# Designing a nanobody against the fluoride channel FluC

The target is the fluoride-specific ion channel FluC from Cyanophyceae.

Target sequence: MLDLGMRGAIAISLGAVFGALSRYFVTLLFNLLFTTTFPLGTFVINLTGCIGIGFVTTLLGAQLTSLSPDVKLLLVTGFMGSYTTFSTYGLETFALLQSAQTGRAIAYWLGSAVAALPCVYLGVSLARWGQSL

Starting nanobody, numbered sequentially along its chain: QVQLQESGGGLVQAGGSLRLSCAASGTIDIIKYMGWYRQAPGKERELVAGITVFGITEYADSVKGRFTISRDNAKNTVYLQMNSLKPEDTAVYYCAVIIQKGVYPHDSEDYWGQGTQVTVSS

Backbone model:
Amino acid sequence: MLDLGMRGAIAISLGAVFGALSRYFVTLLFNLLFTTTFPLGTFVINLTGCIGIGFVTTLLGAQLTSLSPDVKLLLVTGFMGSYTTFSTYGLETFALLQSAQTGRAIAYWLGSAVAALPCVYLGVSLARWGQSL
Amino acid sequence: QVQLQESGGGLVQAGGSLRLSCAASGTIDIIKYMGWYRQAPGKERELVAGITVFGITEYADSVKGRFTISRDNAKNTVYLQMNSLKPEDTAVYYCAVIIQKGVYPHDSEDYWGQGTQVTVSS
């Protein structure tokens, strides 16, 4: 119990460091590669995160539950919790509206929301397909 | 605080060449994009050429094969070599840069030069 609490905090912290750094570098790279004001970095991060969470939670629910709870804390709470971002998604939508780019704002806002569920479903499906091999 | 110093414009005969330069100063941030735009009287400003920090270039169709863009990242300077100039290339040429202030597109800042006149006589 005491050991699990400390191990849990360490697992979350390790996952969170890599998740946050991954988001930082992916966002930076997309902003360097593209001149568009469309938030491609956050868009890709959040949708790949949806695929990832569907995949990981499906695997952990089936075969990997015999592994330490620390792995679930690291991957789901730690990494995915810091990799994706809802607050930045909201902020970037607001920034587009403030710059009078309403068409782009609606595309980003609704596009992210509409795509999120299919991306989770894709992740679940990929995990199940891999388990059938 | 970012200052753009344009040079190299002027009057030239058709078939001649000019080399435009634009040096950006007053920033330590990455200049992710440098480019040249032009505006002829009575026309809208149009992209001529642009180049990313990674060296990826783009050109307007009307100048492909005649104009070459390059940049020196150490000097934060972009060059536009204009060969085989035509009277239709007569315009005010503007240097433009995009500064990356943070990791997000809304953190980027656009800066424009004052423009330099290029006149191609027949």

All structures and binding changes described here are computational predictions, not experimental observations.

## Round 1: Ile30Lys and Tyr33Arg

Problem: In the binder's CDR1, Ile30 rests against target Leu32, and Tyr33 against target Thr35. What happens when both become positively charged?

Solution: The variant is predicted to bind far worse than the starting design, which remains the baseline. Neither new side chain can be placed reliably. Charged groups may suit these uncharged partners poorly, though the two mutations cannot be judged separately.

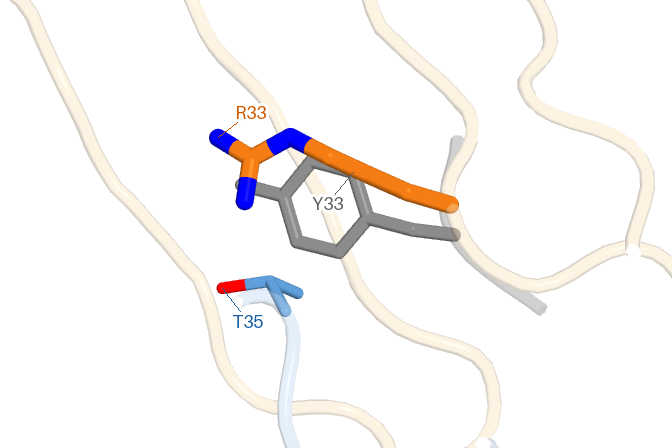
Tyr33Arg beside target Thr35, with the old side chain in gray, the new one in orange and the target in blue. Dashes in these pictures mark polar contacts in a single prediction; the text goes by what most predictions agree on, which may be fewer bonds.

## Round 2: Val103His

Problem: Val103 in CDR3 nestles against Tyr24, Thr27 and Leu28 on a target helix. How does histidine fare there?

Solution: It scores below the baseline, so valine stays. The model settles on no dependable pose, but a polar ring plausibly fits this largely hydrophobic patch less well than an aliphatic side chain.

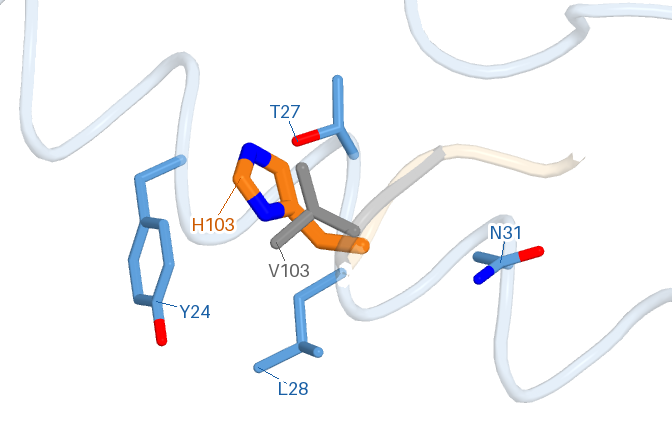
Val103His with target Tyr24, Thr27, Leu28 and Asn31.

## Round 3: Val53Pro and Ser108Thr

Problem: Val53 in CDR2 only grazes target Leu32, and Ser108 in CDR3 hardly reaches target Asn31. What follows from changing both?

Solution: The modelled interaction gets much weaker, and the pair is dropped. The new contacts are uncertain. Proline restricts the backbone and may distort CDR2, although threonine's added branch could also contribute.

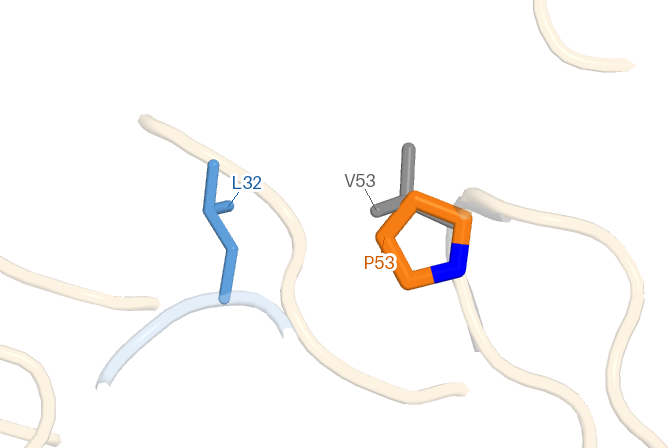
Val53Pro near target Leu32, with the variant overlaid on the baseline pose.

## Round 4: Tyr33Ile

Problem: The binder's Tyr33 lies against Thr35 in a target loop. What does exchanging its ring for isoleucine do?

Solution: The predicted effect is negative, and tyrosine is retained. Isoleucine has no trustworthy placement. Since the arginine-containing variant also lost ground, the flat aromatic face may be what suits this position.

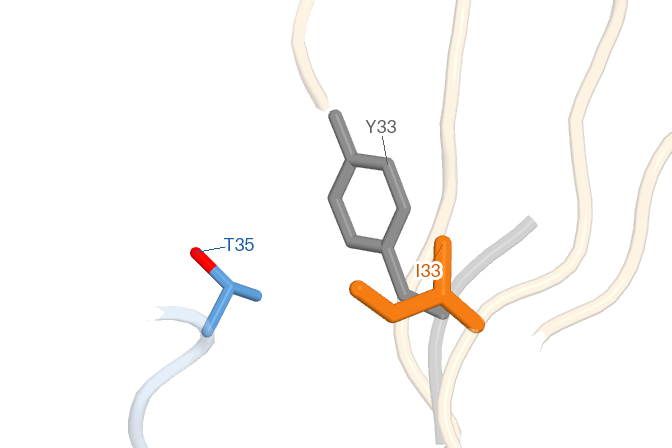
Tyr33Ile next to target Thr35.

## Round 5: Ser108Arg

Problem: The binder's Ser108 makes only glancing contact with target Asn31. How does a long, charged arginine compare?

Solution: The variant is predicted to bind better and becomes the baseline. Arg108 hydrogen-bonds to the backbone of target Thr35 and leans on target Thr37. Its length probably lets it reach a loop that serine cannot. Elsewhere, binder Lys32 gains a hydrogen bond to the backbone of target Phe34, while binder Gln100 and Tyr104 stop packing against target Asn31 and Glu92, respectively.

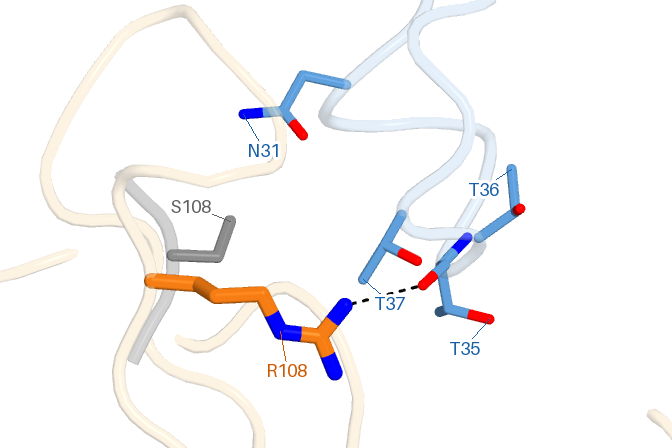
Ser108Arg with target Asn31, Thr35, Thr36 and Thr37.

## Round 6: Gln100Met and Pro105Val

Problem: In CDR3, Gln100 touches target Leu32 and Pro105 sits on target Thr37. What comes of methionine and valine here?

Solution: The modelled interaction gets stronger, and both mutations join the baseline. Met100 spreads across target Leu28, Asn31 and Leu32, while Val105 keeps the Thr37 contact. Binder Tyr104 gains a hydrogen bond to target Arg23 and loses its backbone bond to target Asn31. Methionine's flexible, nonpolar chain seems well matched to the leucines, but replacing proline may matter too.

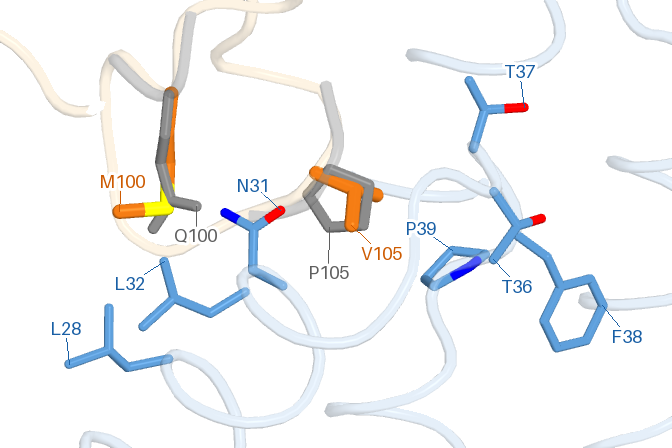
Gln100Met and Pro105Val with target residues including Leu28, Asn31, Leu32 and Thr37.

## Round 7: Thr52Leu

Problem: Thr52 in CDR2 has no lasting contact with the target. What is the effect of a longer, hydrophobic leucine?

Solution: Predicted binding is essentially unchanged, so the baseline keeps threonine. Leu52 does reach target Leu33, but that added contact brings no clear benefit by itself.

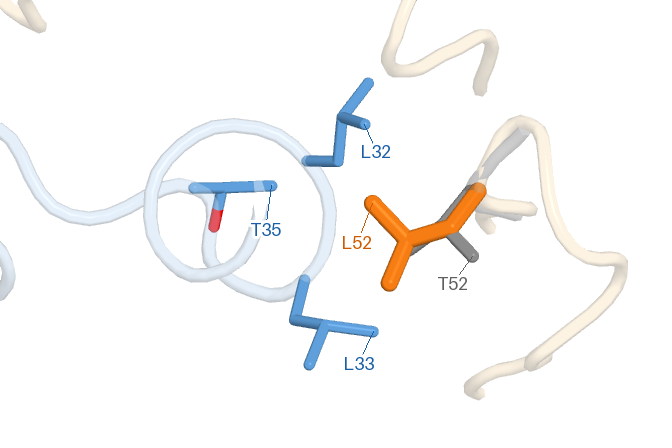
Thr52Leu near target Leu32, Leu33 and Thr35.

## Round 8: Met100Asn, Val105Pro and His106Asn

Problem: Binder Met100 covers target Leu28, Asn31 and Leu32. Further along CDR3, Val105 meets target Thr37, and His106 meets target Leu91 and Ala95. How does the triple mutant fare?

Solution: It scores far below the baseline and is discarded. Its binding geometry is unresolved. Proline occupied position 105 in the starting design, so suspicion falls more on the short, polar asparagines, which would cover hydrophobic surfaces poorly.

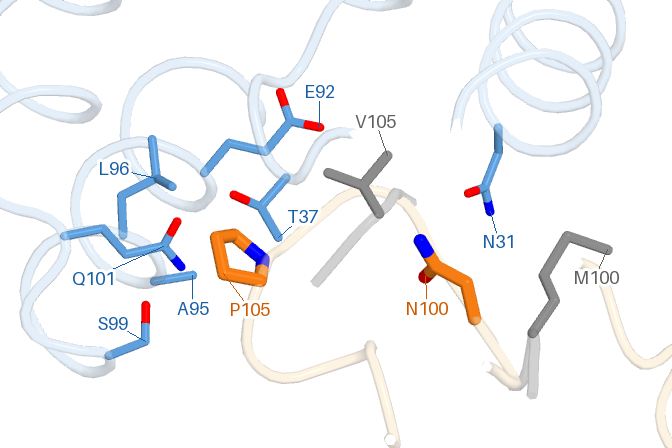
Val105Pro and Met100Asn superimposed on the baseline pose, with target residues including Asn31, Thr37, Glu92 and Ala95.

## Round 9: Val53Ile

Problem: The binder's Val53 just brushes target Leu32. Does one more carbon make a difference?

Solution: The variant scores about level with the baseline and is not adopted. Ile53 still only skims Leu32, which suggests a peripheral position. Binder Tyr104 loses its hydrogen bond to target Arg23 at no evident cost.

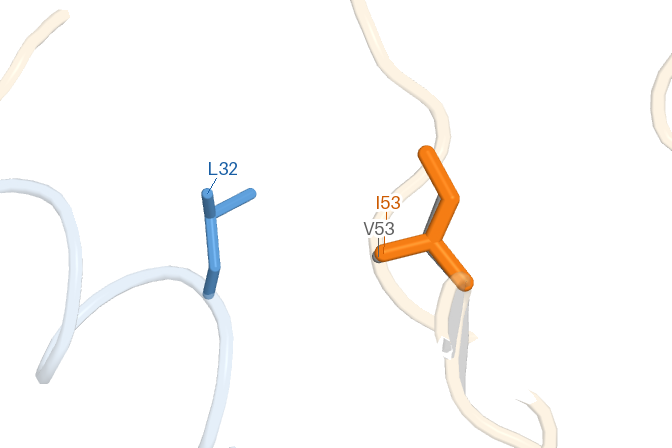
Val53Ile beside target Leu32.

## Round 10: Thr52Leu, Val53Ile and Val103Leu

Problem: In the binder, Thr52 lacks a steady partner and Val53 grazes target Leu32. Val103 fits against target Tyr24, Thr27 and Leu28, and its backbone hydrogen-bonds to target Asn31. What happens when all three grow?

Solution: The predicted effect is positive, and all three enter the baseline. Leu52 contacts target Leu33, Ile53 stays marginal, and Leu103 keeps valine's partners. Binder Phe54 gives up target Leu33, and binder Met100 gives up target Leu28.

Each CDR2 mutation was neutral alone, so Leu103 may be helping by filling its patch more fully. It is not tested alone, however, and a combined effect remains possible.

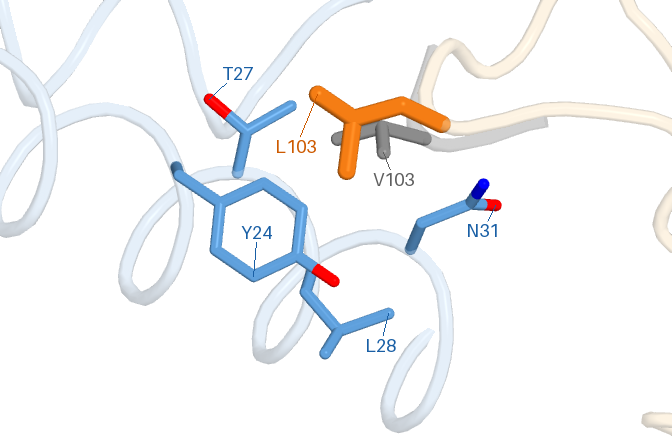
Val103Leu with target Tyr24, Thr27, Leu28 and Asn31.

## Round 11: Phe54Asp and Tyr104Gln

Problem: Phe54 in CDR2 presses on target Leu32, and Tyr104 in CDR3 bridges target Thr27 and Thr88. How do smaller, polar side chains compare with these rings?

Solution: The modelled interaction gets far weaker, so both rings stay. No reliable pose emerges. Lost aromatic surface is a likely cause, and aspartate would also bring a charge next to leucine, but each mutation's share is unknown.

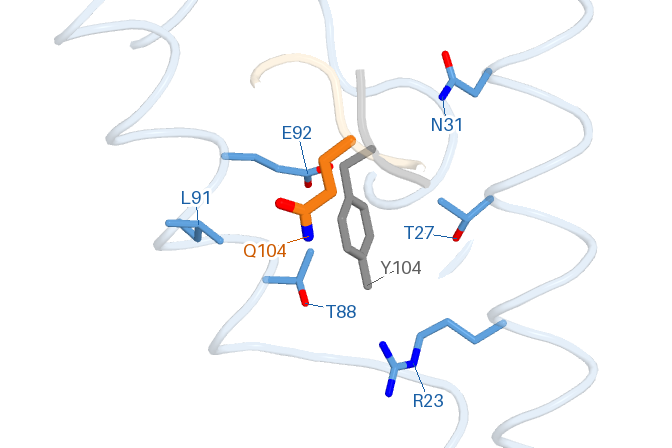
Tyr104Gln overlaid on the baseline pose, with target residues including Arg23, Thr27, Thr88 and Glu92.

## Round 12: Tyr104Asn and Val105Leu

Problem: Binder Tyr104 spans target Thr27 and Thr88, while its neighbor Val105 touches target Thr37. What if the first shrinks and the second grows?

Solution: This variant is predicted to bind much worse and is set aside. Its contacts cannot be assigned with confidence. Both variants that swap Tyr104 for an amide fare badly, hinting that the ring matters, though each carries another mutation.

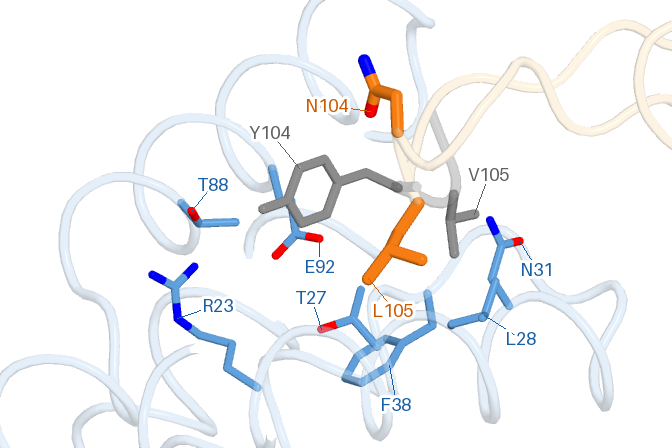
Tyr104Asn and Val105Leu laid over the baseline pose, with target residues including Thr27, Asn31, Phe38 and Thr88.

## Round 13: Gly102Asp and Arg108Tyr

Problem: In CDR3, the backbone of Gly102 hydrogen-bonds to target Asn31, and Arg108 bonds to the backbone of target Thr35. What do aspartate and tyrosine do here?

Solution: The predicted effect is strongly negative, and the baseline stands. The model cannot place the new residues convincingly. A side chain at 102 may crowd the helix or disfavor the loop's shape, and tyrosine may fail to reproduce arginine's bond.

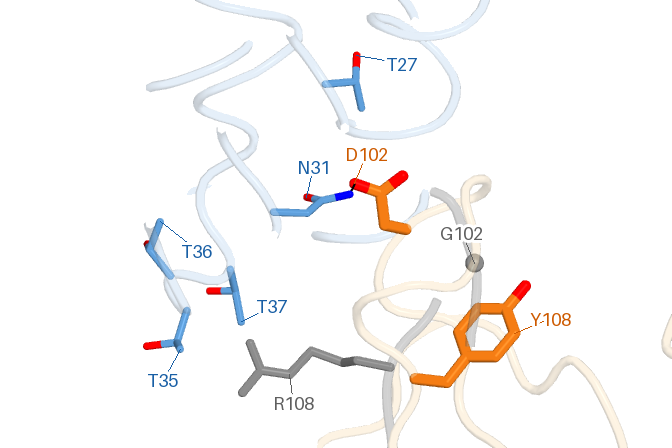
Gly102Asp and Arg108Tyr with target Thr27, Asn31, Thr35, Thr36 and Thr37.

## Round 14: Met100Asn, Leu103Val and Arg108Gly

Problem: Binder Met100 lies on target Asn31 and Leu32. Binder Leu103 covers target Tyr24, Thr27 and Leu28, and Arg108 holds the target's Thr35 backbone. What results from shortening all three?

Solution: The design scores well below the baseline and is not kept. With the pose in doubt, the explanation is tentative. The mutations remove a residue from each accepted round, probably thinning the helix packing, and glycine has no side chain to reach the target loop.

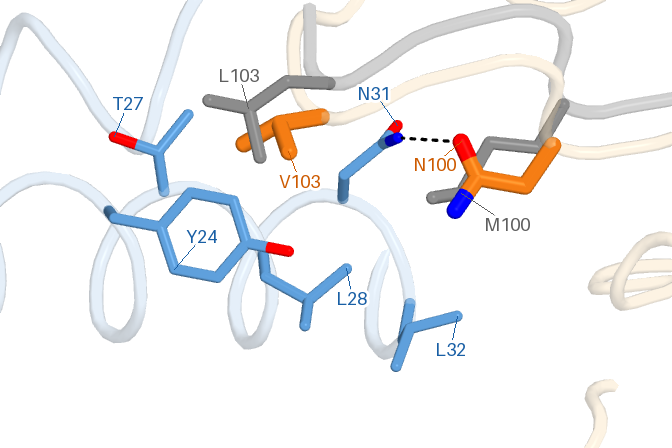
Leu103Val and Met100Asn with target Tyr24, Thr27, Leu28, Asn31 and Leu32.

## Round 15: Lys32Thr

Problem: Lys32 in CDR1 hydrogen-bonds to target Asn31 and to the backbones of target Asn31 and Phe34. How does threonine perform in its place?

Solution: The variant is predicted to bind far worse, so lysine remains. Thr32 scarcely reaches target Asn31 and Leu32. Binder Gly102 loses its bond to Asn31, and binder Met100 trades target Leu32 for Leu28. Binder Arg108 gains a bond to the target's Phe34 backbone and packing against Thr35, without making up the loss. Lysine's long reach and amino group appear to anchor the end of the target helix.

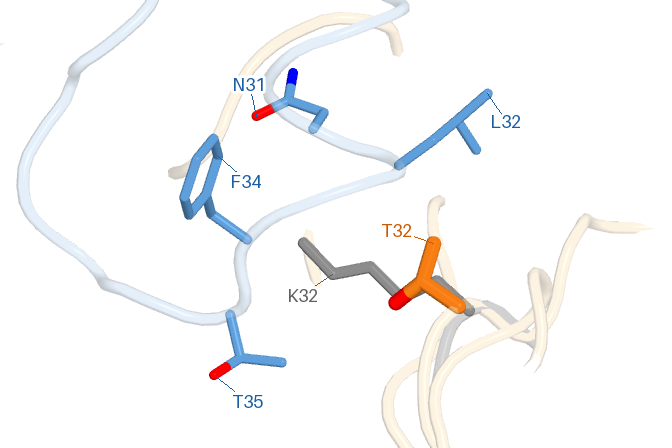
Lys32Thr with target Asn31, Leu32, Phe34 and Thr35.

## Round 16: Ile30Asp, Phe54Trp and Val105Arg

Problem: Binder Ile30 now only brushes target Leu32, binder Phe54 rests on that same leucine, and binder Val105 contacts target Thr37. What is the effect of adding two charges and a larger ring?

Solution: The modelled interaction gets much weaker, and the baseline is unchanged. Asp30 has no stable contact, and Trp54 shifts to target Leu28. Arg105 packs against target Asn31 and Thr37 and bonds to the backbones of target Thr35 and Thr36, while binder Tyr104 regains target Glu92.

However, binder Lys32 loses its hydrogen bonds to the target. As in round 15, that loss may outweigh the gains, though which mutation causes it is unclear.

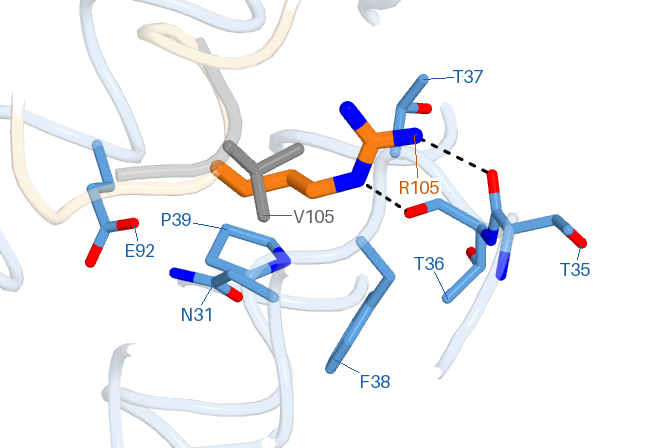
Val105Arg with target residues including Asn31, Thr35, Thr36 and Thr37.

## The resulting design

The best design is the round 10 baseline, carrying Thr52Leu, Val53Ile, Gln100Met, Val103Leu, Pro105Val and Ser108Arg. It is predicted to bind far better than the start, and its interface is modelled with moderate confidence.

Final sequence: QVQLQESGGGLVQAGGSLRLSCAASGTIDIIKYMGWYRQAPGKERELVAGILIFGITEYADSVKGRFTISRDNAKNTVYLQMNSLKPEDTAVYYCAVIIMKGLYVHDREDYWGQGTQVTVSS

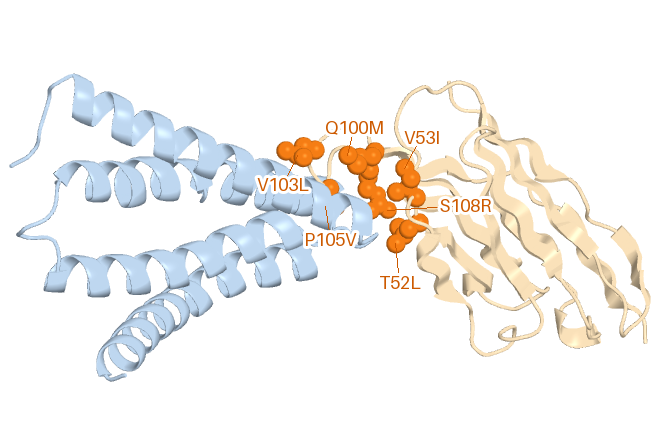
The final complex, with the target in pale blue, the binder in pale orange and the mutated side chains as orange spheres.

## What FluC wants from a binder

The predictions favor long hydrogen-bond donors where the target helix gives way to a loop. Binder Lys32 engages target Asn31 and Phe34, and binder Arg108 reaches the target's Thr35 backbone. Single mutations support both choices, as well as keeping binder Tyr33 against Thr35.

Along the helix, they favor nonpolar binder side chains: leucine at 103 against target Tyr24, Thr27 and Leu28, with Met100 and Phe54 against target Leu32. They also favor keeping binder Gly102 beside target Asn31, Tyr104 across target Thr27 and Thr88, Val105 on target Thr37, and His106 on target Leu91 and Ala95. These preferences rest mostly on combined mutations and are less certain. Modest enlargement at binder position 52 or 53 alone changes little.

The predictions argue against small polar or charged residues on the hydrophobic patches, against removing the aromatic rings, and against any new contact that comes at the expense of binder Lys32's hydrogen bonds.